# Antibody recognition of the sulfur carrier protein ThiS

The target is the sulfur carrier protein ThiS from Candidatus Pelagibacteraceae, and the binder is an antibody Fv. Every structure and binding outcome described here is a computational prediction, not a measurement.

Target sequence: MEIQLNGNAYPLDKECNIDDFLSKLSIDKTKVAVELNKSVVPKDKYSVTKLAHKDVVEIVTFIGGG

Starting design: VH: QVQLQESGPGLVKPSETLSLTCTVSGGSISGGYYSWGWIRQPPGKGLEWIGSIFYDGSTNYNPSLKSRVTISVDTSKNQFSLKMNSMTAADTAVYYCARERQSIIPDDPNVPTSWIGYWGQGTLVTVSS VL: QSALTQPPSVSGAPGQRVAISCTGSSAYLAANGNVHWYQQLPRTAPKLLIYGGSKRPSGVPDRFSGSQSGTSASLVITGLQPEDEADYFCQSLDNSRRVLVFGTGTKVTVL

The predicted pose of the binder on its target:
Amino acid sequence: MEIQLNGNAYPLDKECNIDDFLSKLSIDKTKVAVELNKSVVPKDKYSVTKLAHKDVVEIVTFIGGG
Amino acid sequence: QVQLQESGPGLVKPSETLSLTCTVSGGSISGGYYSWGWIRQPPGKGLEWIGSIFYDGSTNYNPSLKSRVTISVDTSKNQFSLKMNSMTAADTAVYYCARERQSIIPDDPNVPTSWIGYWGQGTLVTVSS
Amino acid sequence: QSALTQPPSVSGAPGQRVAISCTGSSAYLAANGNVHWYQQLPRTAPKLLIYGGSKRPSGVPDRFSGSQSGTSASLVITGLQPEDEADYFCQSLDNSRRVLVFGTGTKVTVL
């Protein structure tokens, strides 16, 4: 299956949740925010929010204090 | 569509403090994951980033200006502001407010990037005695 | 203090292709997607033209394209039109200092 990650096509071997996806990318989830289909996903929902084919994912990073 | 508008005095005396406000319409400062910044352009010259405030209240400033710059946000008025102390003639410029986006680069996700999606129309600030 | 260098000017006749280079240290240019471009029409604010190295925001004509190759980034304008006469700036994020850095700017003249 395939998603859009920050404007780029990104293949996924299988369905995964946002926690697993960020871990696969080696991203510290405390330093980002995730938008799924233009809506912010609360961090306490990462483990129960699954990515599906054609989902639009934007990972926003914190450069300042966060 | 988000729009930004600068307001403040066009003339500042040397050694005084510049105070500018940016009013955001068509969207909320607290409604997304953006940073809010200030950029300046001396007449006929290039662009210089001054600094930004993030949605969590943290700030980053251009190191060359950091000692005299403060950026703040007032979410109840949907505004953010720039204060710059100790103005000199070299600070004469058009000042722009901006909405910035911080993002990962998909091919290298631990390398962040940032761009300016929306600019205000700019306000000329002249420093003159 | 700008770490991104652009030619001061380029020119072309209507219908021609022009290219604007943006060069700097590998800290800016090694990651494809850390270069963004702005168009500044005379006496107006800059506006985002290209982001993420090559992506066009809605409303930007497809005659504008961006690319990046090792040591430089490039903005290309094909089918040059009189309204393309403007200043063009590249911009990157300096990750080590956490600051936005603009290029030196390029004036495009349509002959």

Residues are numbered sequentially along each chain. H: and L: mark the antibody's heavy and light chains, and unprefixed residues belong to the target.

In the starting design, CDR-H3 lies along a target strand, with H:Gln102 and H:Ile104 making backbone hydrogen bonds to Thr61 and Ile59. H:Arg101 forms a salt bridge with Glu35, H:Ser103 hydrogen-bonds to Asn6, and H:Pro106 and H:Pro109 lie against Leu5 and Ile27, respectively. H:Tyr33 covers Ala33, Val40 and Val60, while CDR-H2 and CDR-L3 gather around Phe62 and Ile63. Each step is compared with the working design, the best so far.

## Step 1

With H:Tyr33Arg and H:Arg101Thr, predicted affinity falls. The model cannot place the variant reliably, so its contacts are unknown. Threonine cannot reproduce the salt bridge to Glu35, and arginine brings charge to a position facing nonpolar residues. Either could be responsible, and neither is kept.

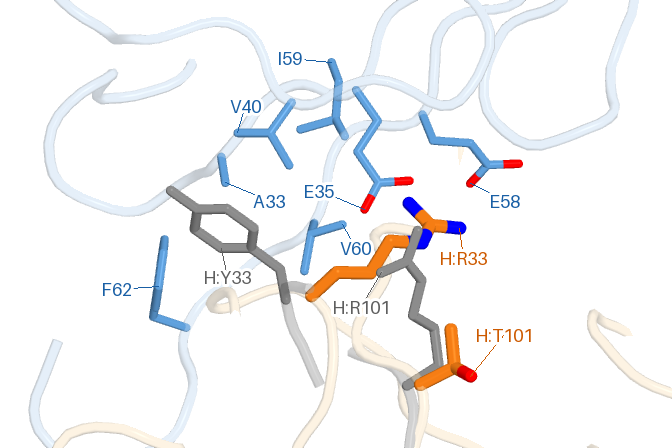
H:Tyr33Arg and H:Arg101Thr are overlaid on the earlier pose near Glu35 and Val60, with old side chains gray, new ones orange and target residues blue. These views use one predicted model apiece and draw its polar contacts as dashes; the text counts only contacts that most of the models share.

## Step 2

H:Ser103Leu and H:Pro106Ile raise predicted affinity greatly. H:Leu103 trades serine's hydrogen bond for packing against Asn6 and Val60, while H:Ile106 keeps Leu5 and Asn6 but leaves Asn8. H:Arg101 also gains a salt bridge to Glu58, although L:Lys55 loses its hydrogen bond to Asn8. Added nonpolar burial and better charge pairing plausibly explain the gain. Both mutations enter the working design.

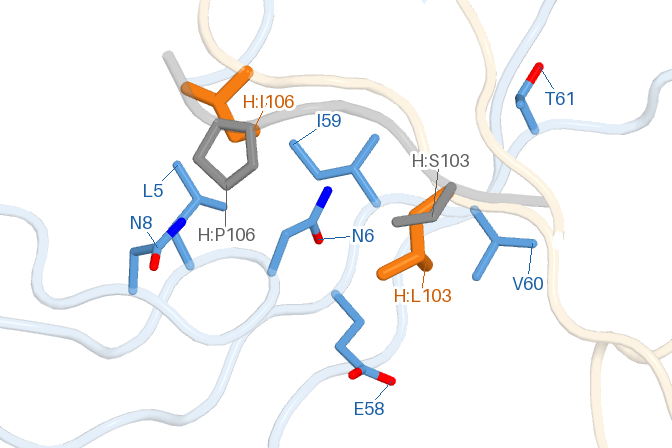
H:Ser103Leu and H:Pro106Ile are shown with Leu5, Asn6 and Val60.

## Step 3

The combination of H:Tyr33Lys, H:Phe54Asn and H:Leu103Arg is strongly disfavored by the calculation. H:Lys33 loses tyrosine's contacts with Glu35 and Val60, and H:Asn54 meets Phe62 instead of Ile63 and Gly64. H:Arg103 pairs with Glu58, but H:Arg101 loses its salt bridges and H:Gln102 its backbone bond to Thr61. The new ion pair seems poor compensation, and the working design stands.

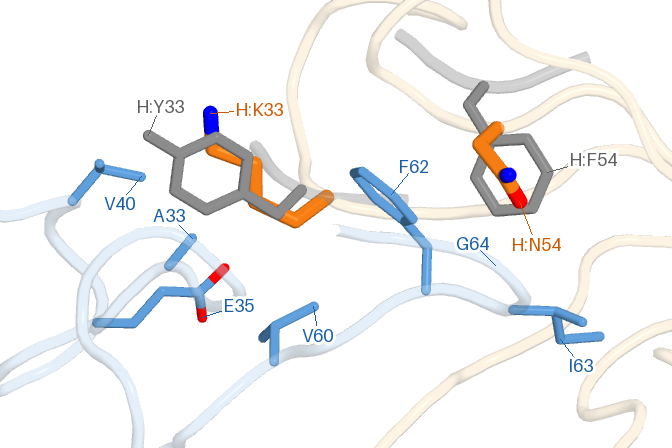
H:Tyr33Lys and H:Phe54Asn appear beside Ala33, Val40, Phe62 and Ile63.

## Step 4

Predicted affinity decreases sharply with H:Leu103Lys, H:Pro109Ile and L:Arg98Trp. H:Lys103 leaves Val60 and pairs with Glu58, which H:Arg101 again loses, suggesting that the two cations compete. H:Ile109 lacks proline's contact with Ile27, and L:Trp98 forfeits arginine's hydrogen bonds to the backbone of Ile63 and Gly66. All three are discarded.

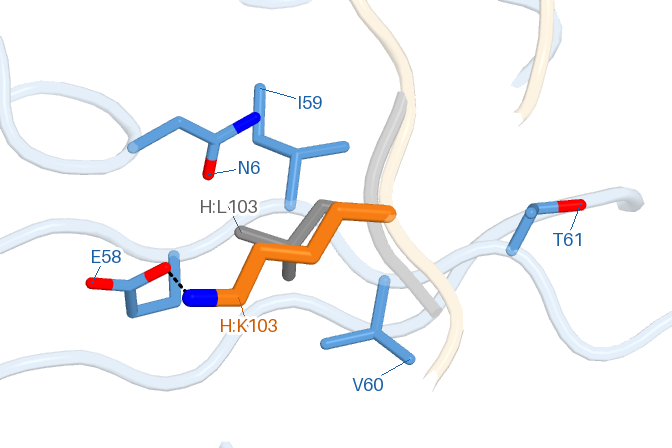
H:Leu103Lys is shown with Asn6, Glu58 and Val60.

## Step 5

A variant carrying H:Tyr55Arg, H:Gln102Ser, H:Ile104Val and L:Lys55Asn is superior by the score. The smaller H:Ser102 and H:Val104 preserve the backbone bonds to Thr61 and Ile59, so this pairing evidently does not need the larger side chains. L:Asn55 stays against Gly7. However, H:Arg55 leaves Phe62 and H:Val104 no longer reaches Ile27, so the contacts do not explain the gain. All four are carried forward.

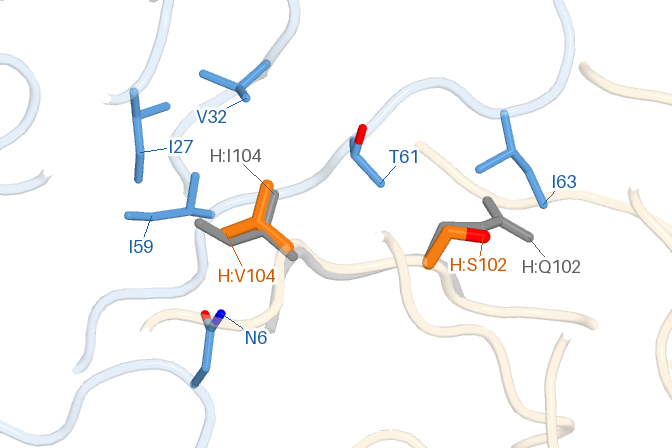
H:Ile104Val and H:Gln102Ser appear with Ile27, Ile59 and Thr61.

## Step 6

H:Arg101Asn, H:Ser102Asp, L:Tyr51Arg and L:Asn55Leu make the antibody much less likely to bind, by the model. Short, neutral H:Asn101 engages neither Glu35 nor Glu58, and H:Asp102 adds negative charge nearby while retaining its backbone bond. L:Arg51 only grazes the target, and L:Leu55 adds contact with Asn8. The lost salt bridges are the likeliest cause, and the set is dropped.

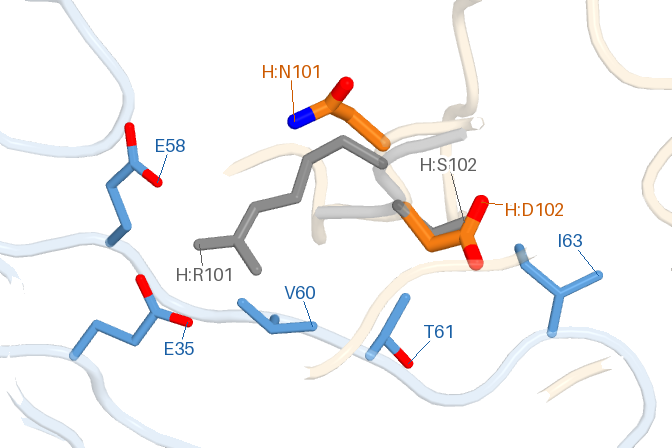
H:Ser102Asp and H:Arg101Asn are shown near Glu35, Glu58 and Thr61.

## Step 7

Predicted affinity rises with H:Tyr33Val, H:Phe54Leu and L:Asn55Lys. H:Val33 gives up Ala33 and Val40 to sit against Val60 and Phe62. H:Leu54 keeps Phe62, the restored L:Lys55 stays beside Gly7, and H:Asn60 gains Ile63. Compact aliphatic groups may fit around Phe62 more easily than aromatic rings do. All three join the working design.

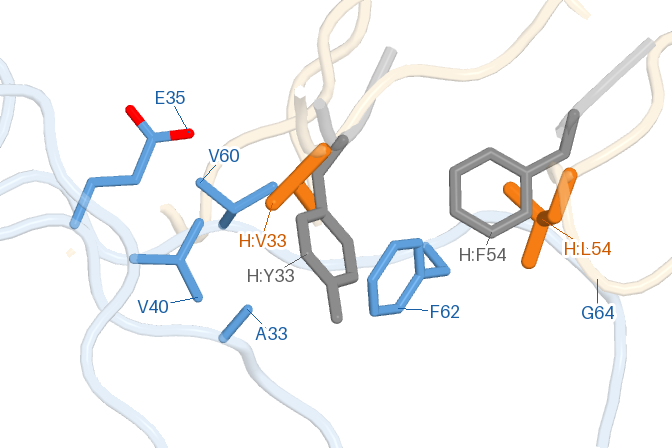
H:Tyr33Val and H:Phe54Leu appear with Val40, Val60 and Phe62.

## Step 8

Together, H:Ser58Gln, H:Arg101His, L:Arg98Ser and L:Leu100Ile are markedly inferior by the score. H:Gln58 has no stable partner, and H:His101 offers a hydrogen bond to Glu58 in place of the salt bridges. L:Ser98 swaps packing on Ile63 for a hydrogen bond to the Gly64 backbone, while L:Ile100 settles against Ile63. Mostly uncharged histidine is probably a poor substitute for arginine. None is retained.

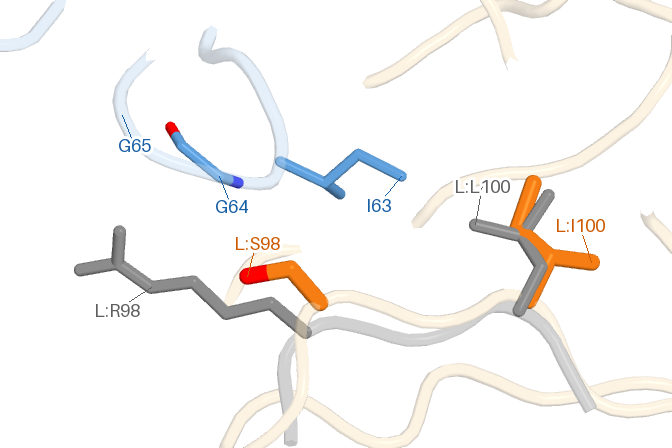
L:Arg98Ser and L:Leu100Ile are shown beside Ile63 and Gly64.

## Step 9

H:Ser58Pro, H:Arg101Gln and H:Ser114Asp cause a steep fall in predicted affinity. No dependable binding geometry emerges. The two serines were only marginally in contact, which casts suspicion on removing the charge that faces Glu35 and Glu58, though proline or aspartate could also disturb the loops. The working design is unchanged.

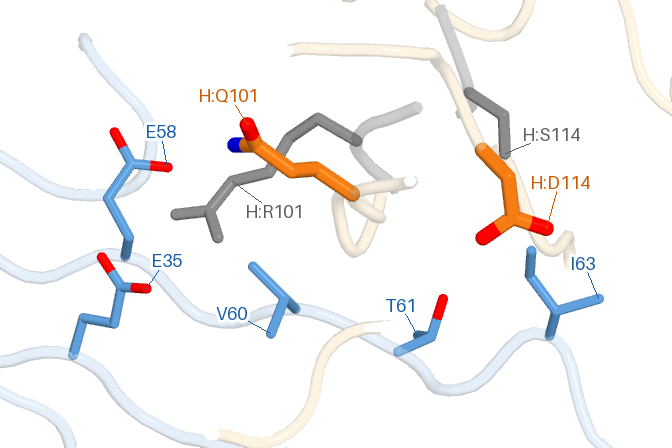
H:Arg101Gln and H:Ser114Asp appear near Glu35, Glu58 and Ile63.

## Step 10

The calculation strongly disfavors H:Val33Tyr, H:Arg55Tyr, H:Leu103Ser and L:Asn32Asp. H:Tyr33 regains Ala33 and Val40, while H:Tyr55 and L:Asp32 make no lasting contact. H:Ser103 leaves Val60 and hydrogen-bonds to Asn6 and the Ile59 backbone, just as H:Val104 loses its bonds to those residues. Serine may therefore disrupt the backbone pairing by competing for its partners. The variant is set aside.

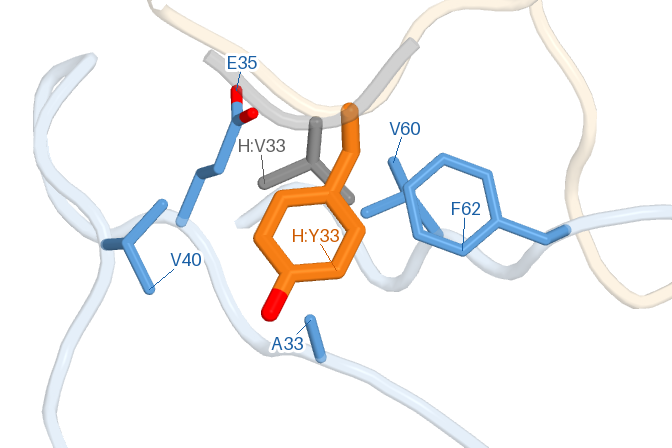
H:Val33Tyr is shown with Ala33, Val40, Val60 and Phe62.

## Step 11

With H:Asn60Tyr, H:Pro109Asn and H:Ser114Gly, predicted affinity decreases. H:Tyr60 keeps Gly64 but loses Ile63, H:Asn109 leaves Ile27, and H:Gly114 gives up a faint contact with Ile63. L:Arg98 also leaves Ile63, although H:Glu100 reaches it. Poorer cover of the two isoleucines and a more flexible CDR-H3 may both contribute. These mutations are not kept.

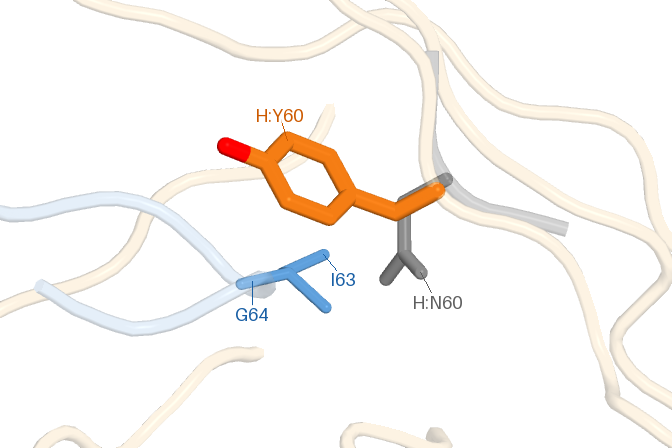
H:Asn60Tyr appears beside Ile63 and Gly64.

## Step 12

H:Pro109Gln, L:Leu93Tyr and L:Arg98Lys leave the design less likely to bind, by the model. L:Tyr93 maintains contact with Ile63, but L:Lys98 moves from Ile63 to Gly66. H:Gln109 loses Ile27, which H:Asn110 picks up, and H:Val104 leaves Thr61. The rearrangement suggests that proline helps to shape the loop, and the working design stays.

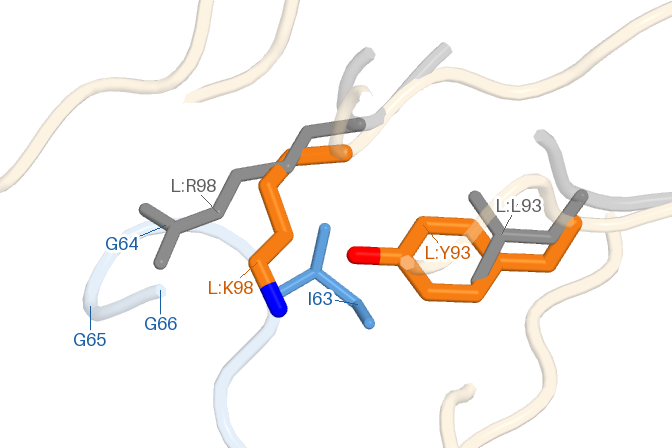
L:Arg98Lys and L:Leu93Tyr are shown with Ile63 and Gly66.

## Step 13

Predicted affinity falls a long way with H:Ile106Lys, H:Pro112Leu, H:Ser114Val and L:Lys55Tyr. The complex is too uncertain for contacts to be assigned. H:Ile106 had nestled against Leu5, Asn6 and Leu25, a largely nonpolar site where burying lysine should be costly, but the other mutations may share the blame. All are rejected.

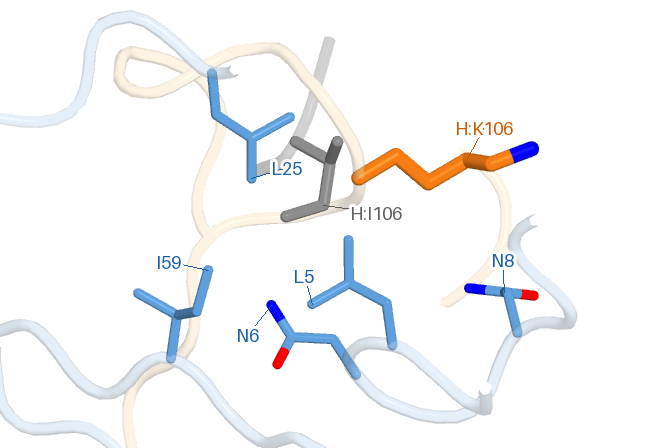
H:Ile106Lys appears near Leu5, Asn6 and Leu25.

## Step 14

H:Pro112Val, L:Lys55Arg and L:Leu93Glu are far inferior by the score. H:Val112 makes closer contact with Thr61, and L:Arg55 remains at Gly7. L:Glu93, however, loses leucine's contact with Ile63, and L:Arg98 leaves that residue too. A carboxylate is probably ill suited to this hydrophobic side chain. Nothing is carried forward.

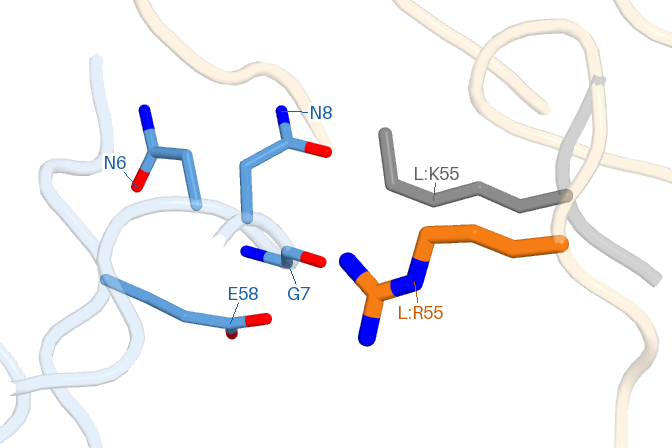
L:Lys55Arg is shown with Asn6, Gly7 and Asn8.

## Step 15

The pair H:Ser35Arg and H:Ser102Glu is disfavored by the calculation. H:Arg35 merely brushes Ile63, and H:Glu102 keeps serine's backbone bond and packing at Thr61. The losses lie elsewhere, as H:Asn60 leaves Ile63 and Gly64, and H:Val104 leaves Thr61. The larger, charged side chains may disturb their neighbors, and both serines remain.

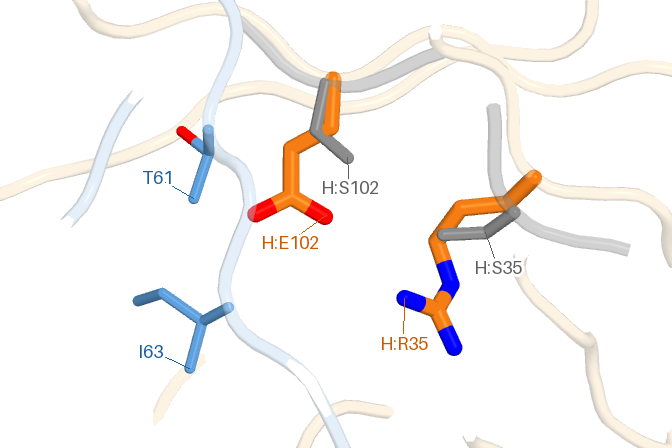
H:Ser102Glu and H:Ser35Arg appear beside Thr61 and Ile63.

## Step 16

H:Leu54Phe, H:Ser58His and H:Thr59Ile lower predicted affinity. H:Phe54 adds Ile63 to its Phe62 contact, and H:His58 lies against Gly64 and Gly65, hydrogen-bonding to the latter's backbone. H:Ile59 loses only a slight contact with Gly65. The contacts do not account for the decline, though ordering a flexible glycine tail may carry a cost. The working design is retained.

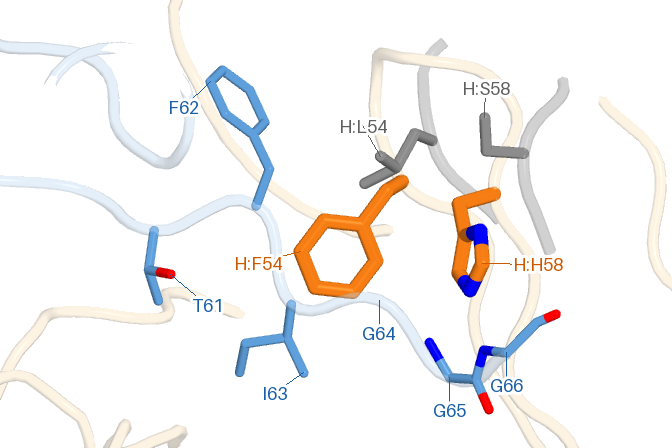
H:Ser58His and H:Leu54Phe are shown with Phe62, Ile63, Gly64 and Gly65.

## Step 17

With H:Ser102Gly, H:Leu103Ser and H:Ile106Val, the model finds binding much less likely. H:Gly102 keeps its backbone bond to Thr61 but loses the packing, and the shorter H:Val106 touches Tyr10 instead of Leu25. As in step 10, H:Ser103 leaves Val60 and bonds to the Ile59 backbone while H:Val104 loses that bond. The recurrence supports competition from serine, and the set is discarded.

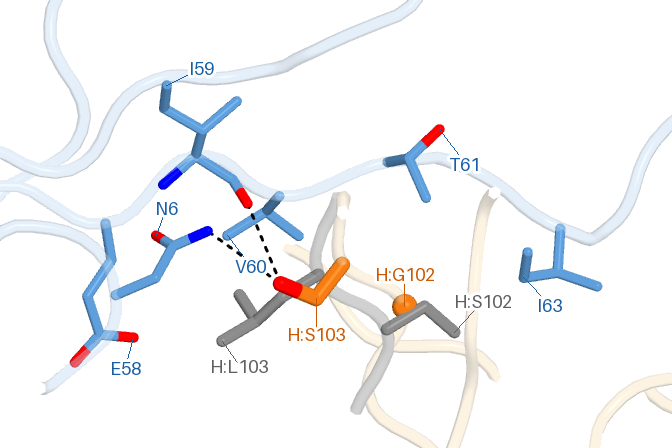
H:Leu103Ser and H:Ser102Gly appear with Asn6, Ile59, Val60 and Thr61.

## Step 18

H:Arg101Ile and H:Ile106Pro are heavily disfavored by the calculation. The model finds no convincing placement. Isoleucine cannot pair with Glu35 or Glu58, and proline may fill the site between Leu5 and Leu25 less well. Since the starting design docked with H:Pro106, losing arginine is the more probable reason for the uncertainty. Neither is adopted.

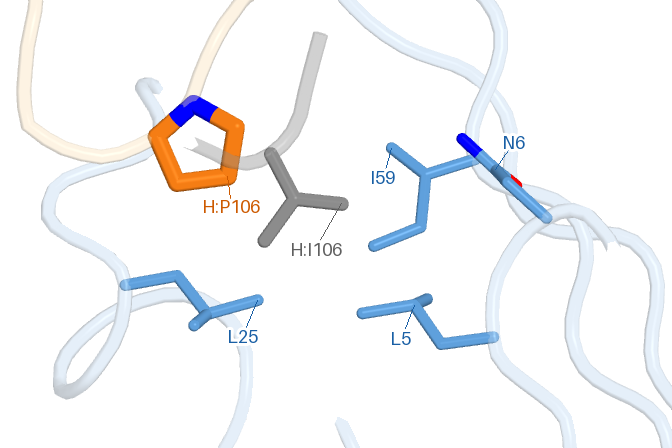
H:Ile106Pro is shown near Leu5, Asn6 and Leu25.

## What the target asks of a binder

The best design is the one reached in step 7. Its predicted affinity is far above that of the start, and its interface is modelled with confidence. It carries H:Tyr33Val, H:Phe54Leu, H:Tyr55Arg, H:Gln102Ser, H:Ser103Leu, H:Ile104Val and H:Pro106Ile, with the light chain back at its original sequence.

Final design: VH: QVQLQESGPGLVKPSETLSLTCTVSGGSISGGVYSWGWIRQPPGKGLEWIGSILRDGSTNYNPSLKSRVTISVDTSKNQFSLKMNSMTAADTAVYYCARERSLVIIDDPNVPTSWIGYWGQGTLVTVSS VL: QSALTQPPSVSGAPGQRVAISCTGSSAYLAANGNVHWYQQLPRTAPKLLIYGGSKRPSGVPDRFSGSQSGTSASLVITGLQPEDEADYFCQSLDNSRRVLVFGTGTKVTVL

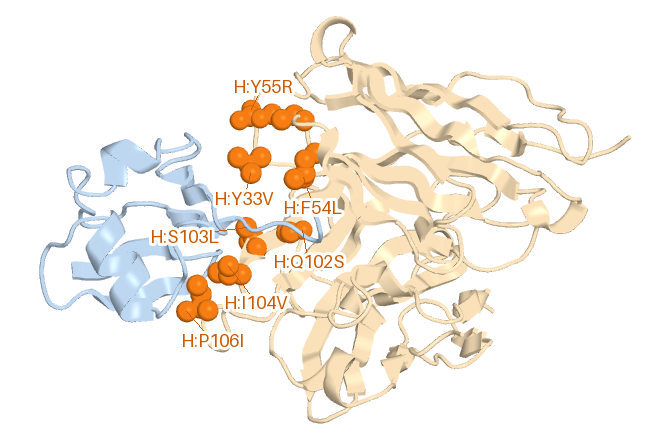
The whole final complex is shown with the target pale blue, the binder pale orange and side chains that differ from the start as orange spheres.

Because mutations came in groups, individual preferences are inferences. The predictions favor an interface centered on CDR-H3, with H:Arg101 bridging Glu35 and Glu58, and the compact H:Ser102 and H:Val104 pairing backbones with Thr61 and Ile59. They favor sizeable aliphatic side chains at H:103, over Val60, and H:106, against Leu5 and Leu25, with H:Pro109 beside Ile27. Around the edge, they favor H:Val33 and H:Leu54 at Phe62, and H:Asn60, L:Leu93 and L:Arg98 around Ile63.

They disfavor variants that remove H:Arg101, put serine or a competing cation at H:103, replace H:Pro109, or introduce charge at the nonpolar contacts of H:33, H:106 and L:93. Added hydrogen bonds and salt bridges appear to offer little when they displace the backbone pairing or the ion pairs already in place.